# Design review: a nanobody against a putative pre-16S rRNA nuclease

The starting design was a 118-residue nanobody directed at a putative pre-16S rRNA nuclease from Burkholderiaceae.

Target sequence: MTIETILGIDYGLKRVGVATGNTLTHSAEPLTVIQRDDDTQVIRVIAQLARDWQAHAVAIGVPRHPDGTPHEMTAACLAFIAQLRHALNLNVIEVDERYTSAVIPSKTTRKANGKVRSAIQDDQAAAVILQQHLSSL

Starting design: QVQLVESGGGLVQPGGSLRLSCVDSRSILSNYQKNWYRQAPGKERELVAALSDLGRTRYADSVKGRFTISRDNAKNTVYLQMRDLKPEDTAVYYCNLFDYSTGDFTPWGQGTQVTVSS

The two are predicted to dock like this:
């Protein structure tokens, strides 16, 4: 069995969460949060992180509504993934975020508004996404 | 502009220890990946250690278990603690920062020479 290091990605329009993990420990840990200007800048940062952290693959979450219909972020995320695949010489693995139900997938609640959910930081969300992938192996 | 100054190098016998320091004159370390590289004569510069802004570390296989990267934010300093030094660790050591927001590295400094001689 080849031991592979994998980056986990939680793509967002303002911030992109990054996690690292591997196929030996099957454990994912937060790495950083990228402040997003545009997809080109994010891809450049991910490429450098993949080199520095010796990633063999990238696992990225794809949001969908529970019934499988596209989320408003689905198209943006898939367009980003297409660009990422073109730019990287690494396998890019799509992770269906519907199946990460053990952790509430909401990004953050910055202000109290009467309907509070558990807040997840972007890097921790990336770790959950990567953990889902590692657990499915 | 971020300006980094490396120090702490020197001549040491095999098995010895050194602690390298890298001081950021601009006081802006929190949103960067902190890196130590080294370059031996005739070789390419190689990443030795990295520290993410969230505290995760990565080491080259050749130094794992012997070197430790750390930071002191109050002093705007990144450290490389080197233990059990070997002749193959002889190199000029450089620090730099990787800016997550731009995807760029800070300019290289002069570096600090580490020489391990039997």
């Amino acid at each position: 069995m080849t031991i592979e290091t994998i980056l986990g990605i939680d793509y967002g329009l303002k911030r992109v969460g990054v996690a690292t993990g591997n196929t030996l420990t099957h454990s994912a840990e937060p790495l950083t949060v990228i402040q997003r200007d545009d997809d080109t800048q994010v891809i450049r940062v991910i490429a450098q992180l993949a080199r520095d952290w010796q990633a063999h693959a990238v696992a990225i979450g794809v949001p969908r509504h529970p019934d499988g219909t596209p989320h408003e972020m689905t198209a943006a995320c898939l367009a980003f993934i297409a660009q990422l695949r073109h730019a990287l010489n690494l396998n890019v693995i799509e992770v269906d975020e519907r199946y990460t139900s053990a952790v509430i997938p909401s990004k953050t609640t910055r202000k109290a508004n009467g309907k509070v959910r558990s807040a997840i930081q972007d890097d921790q969300a990336a770790a959950v996404i990567l953990q889902q992938h590692l657990s499915s192996l | 502009q971020v300006q980094l100054v490396e120090s702490g190098g020197g001549l040491v016998q095999p098995g010895g220890s050194l602690r390298l320091s890298c001081v950021d004159s601009r006081s802006i370390l929190s949103n960067y990946q902190k890196n130590w590289y080294r370059q031996a004569p005739g070789k390419e510069r190689e990443l030795v250690a990295a520290l993410s802004d969230l505290g995760r570390t990565r080491y080259a296989d050749s130094v794992k278990g012997r070197f430790t990267i750390s930071r002191d934010n109050a002093k705007n300093t990144v450290y490389l603690q080197m233990r059990d030094l070997k002749p193959e660790d002889t190199a000029v050591y450089y620090c730099n920062l990787f800016d997550y927001s731009t995807g760029d590295f800070t300019p290289w400094g002069q570096g600090t020479q580490v020489t391990v001689s039997s």

All structures and changes in binding were predictions, not measurements. Numbering runs sequentially along each chain, without an antibody scheme.

The binder's CDR2 lay against the target strand from Glu29 to Thr32, while CDR3 followed the helix bearing Gln41, Arg44, Val45 and Gln48. At that helix's end, the target's Asp52 and Trp53 met CDR1.

## The helix and its end

The first step changed binder Gln33 to Val and Phe105 to Leu. Gln33 had hydrogen-bonded to the target's Asp52 and Trp53, and Phe105 had rested on its Gln48. Following these substitutions, the complex showed greatly impaired predicted binding. No reliable pose emerged; valine's inability to form those hydrogen bonds may have contributed.

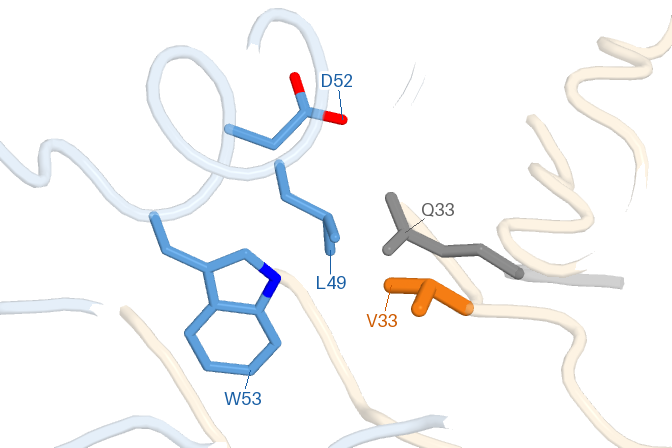
Gln33 to Val, with the old side chain gray, the new one orange, and target Leu49, Asp52 and Trp53 blue. Throughout, dashed lines are the polar contacts of just the one model drawn; some don't hold up in repeat predictions, and the text doesn't count them.

Next came Gln33 to Arg, Arg58 to Leu and Gly103 to Glu. Beside Gln33's site, Arg58 had lain against target Trp53 and hydrogen-bonded to Gln54; Gly103 had grazed target Arg44 and Val45. The binder was now expected to bind far less readily. It could not be placed with confidence, perhaps because two hydrogen-bonding side chains were replaced together.

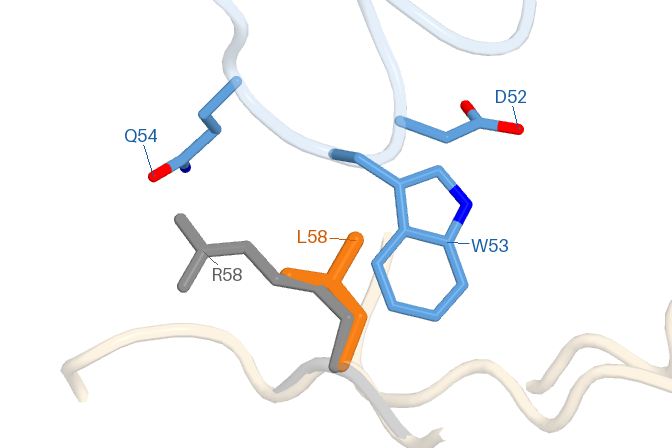
Arg58 to Leu, overlaid on the parent pose near target Asp52, Trp53 and Gln54.

Another step combined Arg58 to Tyr, Phe98 to His and Phe105 to Tyr. Arg58 had held target Gln54, while the phenylalanines between them had covered target Val45 and Gln48. The computed verdict was strongly detrimental. No dependable structure showed which substitution was responsible.

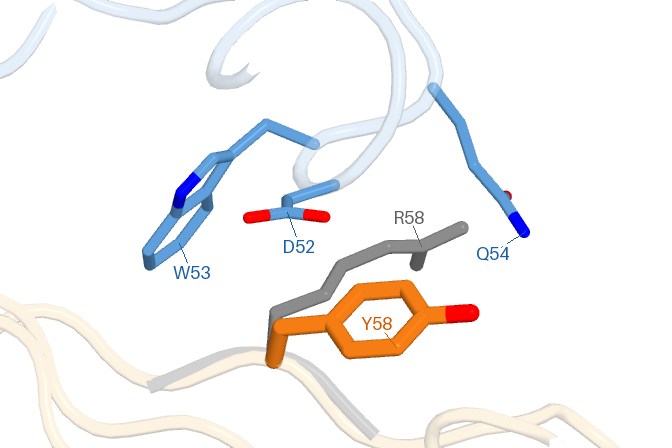
Arg58 to Tyr, superimposed on the parent pose beside target Trp53 and Gln54.

## The strand and the neighboring helix face

Leu54 to Gly, Arg58 to Val and Tyr100 to Glu followed. Leu54 had contacted target Pro30, Leu31, Thr32 and Asp123; Tyr100 had leaned on target Thr32, its backbone bonding to Gln41. The predicted effect on binding was highly unfavorable. The pose was uncertain, but removing nonpolar bulk along the strand was a plausible cost.

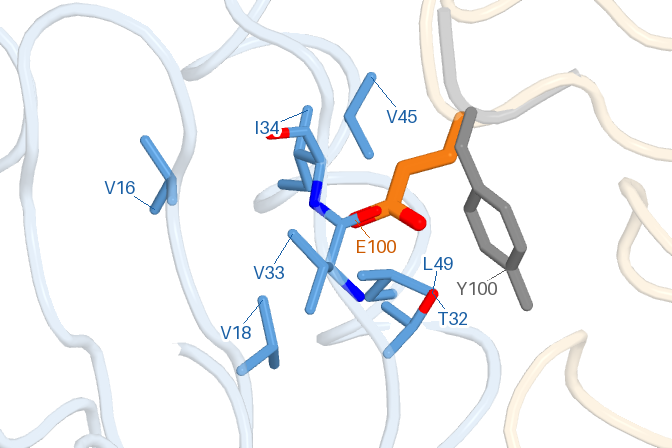
Tyr100 to Glu, laid onto the parent pose near target Thr32, Ile34, Val45 and Leu49.

Ser101 to Glu was paired with Gly103 to Glu. Ser101's backbone had bonded to target Gln41, and Gly103 had only brushed the helix. After these substitutions, modelled binding was severely impaired, with no settled pose. Although target Arg44 offered a positive charge nearby, the loop may have needed glycine's small size or flexibility.

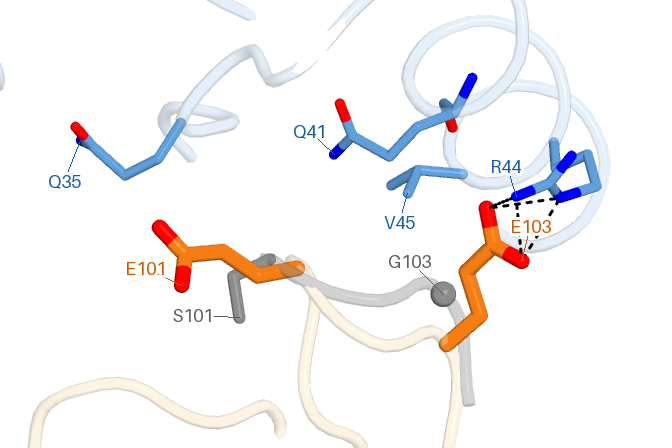
Ser101 to Glu and Gly103 to Glu beside target Gln41, Arg44 and Val45.

The next step changed Leu54 to Ser, Phe98 to Ile and Gly103 to Met. The first had lain on the strand, and the others had faced target Val45. The binder was predicted to engage much less readily. Its placement was unresolved, leaving lost packing and a crowded loop as possible causes.

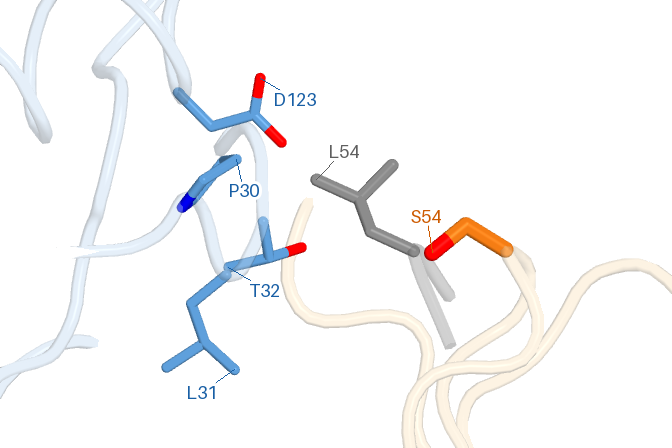
Leu54 to Ser among target Pro30, Leu31, Thr32 and Asp123.

Still on the starting sequence, Asp53 to Ser accompanied Tyr100 to Leu. Both old residues had touched target Thr32, the aspartate through a hydrogen bond. The predicted verdict was beneficial, and this variant became the parent sequence. Ser53 kept the hydrogen bond, while Leu100 kept both the packing and the backbone bond to target Gln41. Smaller side chains apparently sufficed, but the unchanged contacts did not explain the gain.

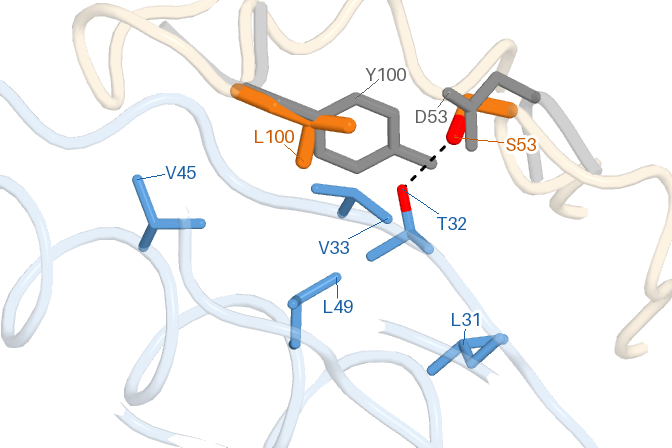
Asp53 to Ser and Tyr100 to Leu near target Leu31, Thr32, Val45 and Leu49.

That parent received Ser53 to Pro, Leu54 to Ile and Phe98 to Leu. The first two had met target Thr32, and the third Val45 and Gln48. On evaluation, the computed call was strongly unfavorable. No trustworthy pose resulted; proline lacks serine's hydroxyl and might also have distorted CDR2.

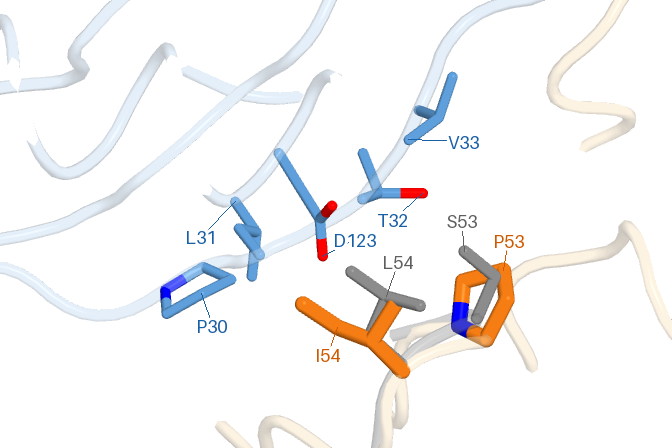
Ser53 to Pro and Leu54 to Ile, overlaid on the parent pose by target Pro30, Leu31 and Thr32.

## Around the target's Gln48 and Asp52

Gln33 to Tyr came with Thr102 to Tyr. Gln33 had bonded to target Asp52 and Trp53, and Thr102's backbone to target Arg44. With both tyrosines in place, the complex showed sharply reduced predicted binding. Their bulk may have been hard to accommodate, though no firm pose confirmed it.

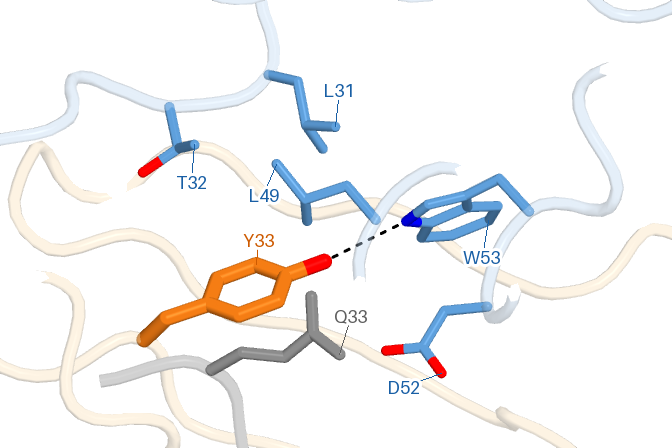
Gln33 to Tyr near target Thr32, Leu49, Asp52 and Trp53.

Ser53 to Leu and Phe98 to Gln replaced a hydrogen-bond partner of target Thr32 and a ring lying on its Val45 and Gln48. The binder was expected to associate far less readily. The geometry remained unclear, but reversing the polarity at each site probably suited at least one poorly.

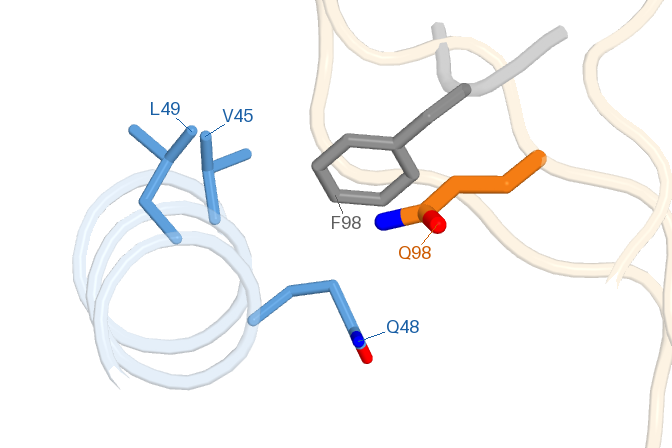
Phe98 to Gln facing target Val45, Gln48 and Leu49.

The following step made Gln33 to His, Phe98 to Leu and Phe105 to Arg. The glutamine had bonded to target Asp52 and Trp53, and both rings had touched target Gln48. The modelled verdict was strongly beneficial, and all three substitutions entered the parent sequence.

His33 now rested on target Thr32, and Leu98 on target Gln48 and Leu49. Arg105 hydrogen-bonded to Gln48 and formed a salt bridge with target Asp52, despite the like charge of target Arg51 nearby. The binder's Asn35 and Tyr37 gained hydrogen bonds to Asp52, while its Ser52 and Ser53 lost theirs to the strand. Surrounding that carboxylate with donors likely outweighed the losses, although no single substitution could be credited.

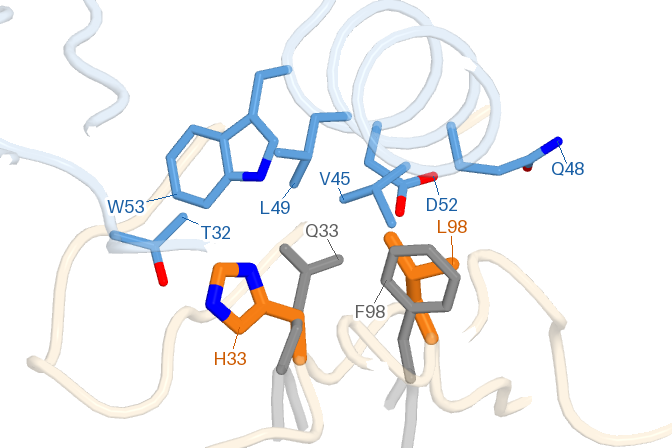
Gln33 to His and Phe98 to Leu among target Thr32, Gln48, Leu49 and Asp52.

## Around the target's Trp53

His33 to Gln was combined with Arg58 to Ala. His33 had touched target Thr32, and Arg58 target Trp53 and Gln54. The predicted effect was unfavorable. Gln33 merely grazed target Leu49 without recovering its original bonds, and Ala58 kept contact with Trp53 but lost Gln54. Either loss could have accounted for the decline.

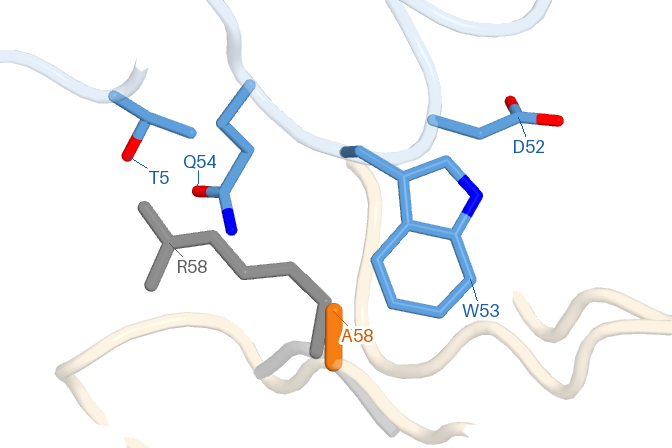
Arg58 to Ala beside target Thr5, Asp52, Trp53 and Gln54.

Next were His33 to Val, Arg56 to Tyr and Asp104 to Gln. His33 had met target Thr32, and Asp104 had skimmed target Arg44. Arg56 had lain across the target's Leu31 and Trp53, forming a salt bridge with Glu29 and bonding to Pro30's backbone. Following the substitutions, computed binding was greatly impaired.

Tyr56 contacted target Pro30 and Leu31 and hydrogen-bonded to Asp123, while Val33 and Gln104 found no steady partners. Binder Ser52 and Ser53 regained their strand bonds, but Asn35 lost target Asp52. The gains apparently could not offset this and the missing salt bridge.

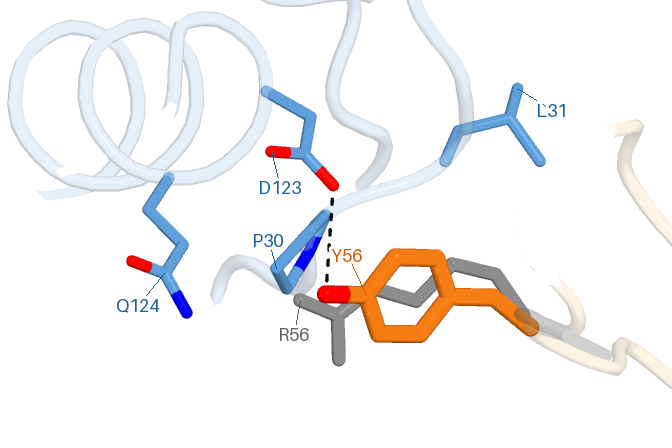
Arg56 to Tyr, with the parent laid onto the new pose, near target Pro30, Leu31 and Asp123.

Another step introduced Ala50 to Glu, Leu98 to Gln and Arg105 to Gln. Ala50 had sat against target Asp52 and Trp53, Leu98 against Gln48 and Leu49, and Arg105 had paired with Asp52. The binder was now predicted to bind far less readily. No clear pose emerged, but adding negative charge beside Asp52 while removing its positive partner was a likely penalty.

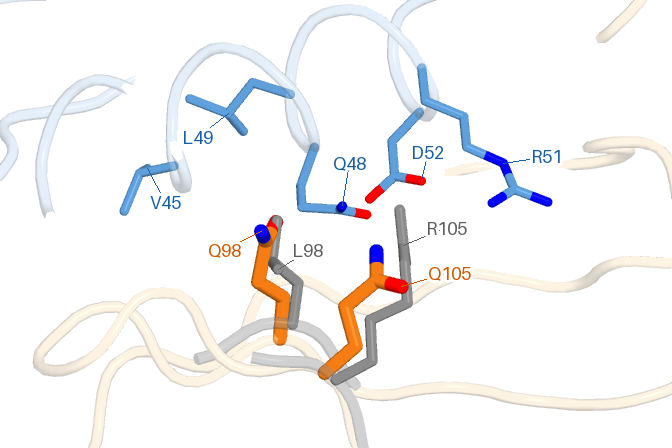
Leu98 to Gln and Arg105 to Gln, superimposed on the parent pose by target Gln48, Leu49, Arg51 and Asp52.

Arg58 to Pro, Leu98 to Ser and Arg105 to Leu replaced partners of target Gln54, Leu49 and Asp52, respectively. The computed verdict was heavily detrimental. Without a reliable complex, lost polar bonds and thinner helix packing could only be inferred.

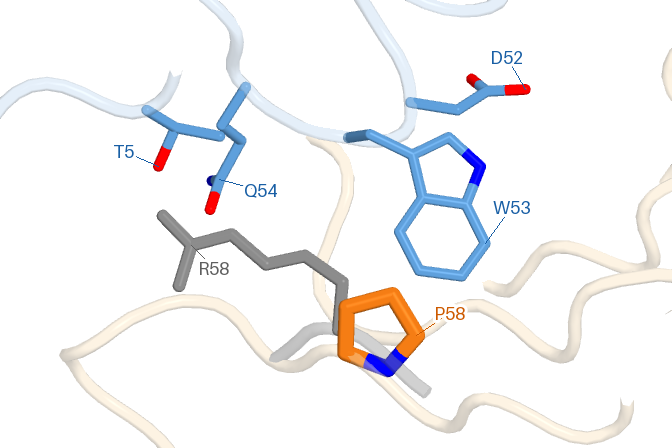
Arg58 to Pro, overlaid on the parent pose near target Asp52, Trp53 and Gln54.

## The whole interface

The best design carried Gln33 to His, Asp53 to Ser, Phe98 to Leu, Tyr100 to Leu and Phe105 to Arg. Its interface was confidently modelled, and its predicted binding far surpassed that of the start.

Final design: QVQLVESGGGLVQPGGSLRLSCVDSRSILSNYHKNWYRQAPGKERELVAALSSLGRTRYADSVKGRFTISRDNAKNTVYLQMRDLKPEDTAVYYCNLLDLSTGDRTPWGQGTQVTVSS

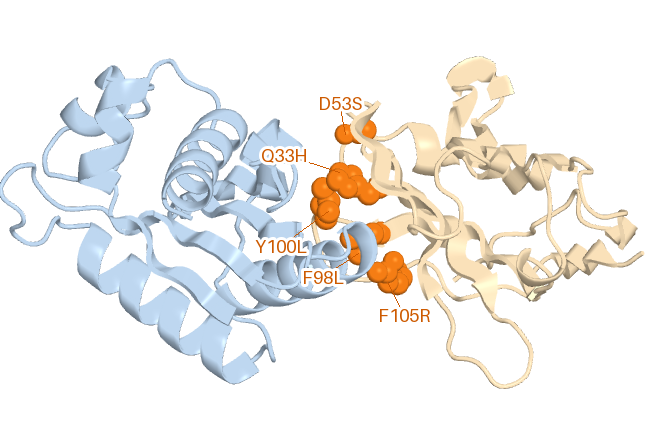
The final complex, with the target pale blue, the binder pale orange and the substituted side chains as orange spheres.

The predictions favored surrounding target Asp52 with hydrogen-bond donors and positive charge, supplied by binder Asn35, Tyr37 and Arg105. They also favored leucines at binder positions 98 and 100 against target Leu49, His33 against target Thr32, and arginines at 56 and 58 lying on target Trp53 while reaching its Glu29 and Gln54. Binder Leu54 covered target Leu31, and the backbone of binder residues 100 to 102 held target Gln41 and Arg44.

The predictions disfavored variants that replaced those arginines or Leu54, put polar residues at binder position 98, or enlarged Ala50 or Gly103. Because every step combined substitutions, these preferences are firmer for the combinations than for any single position.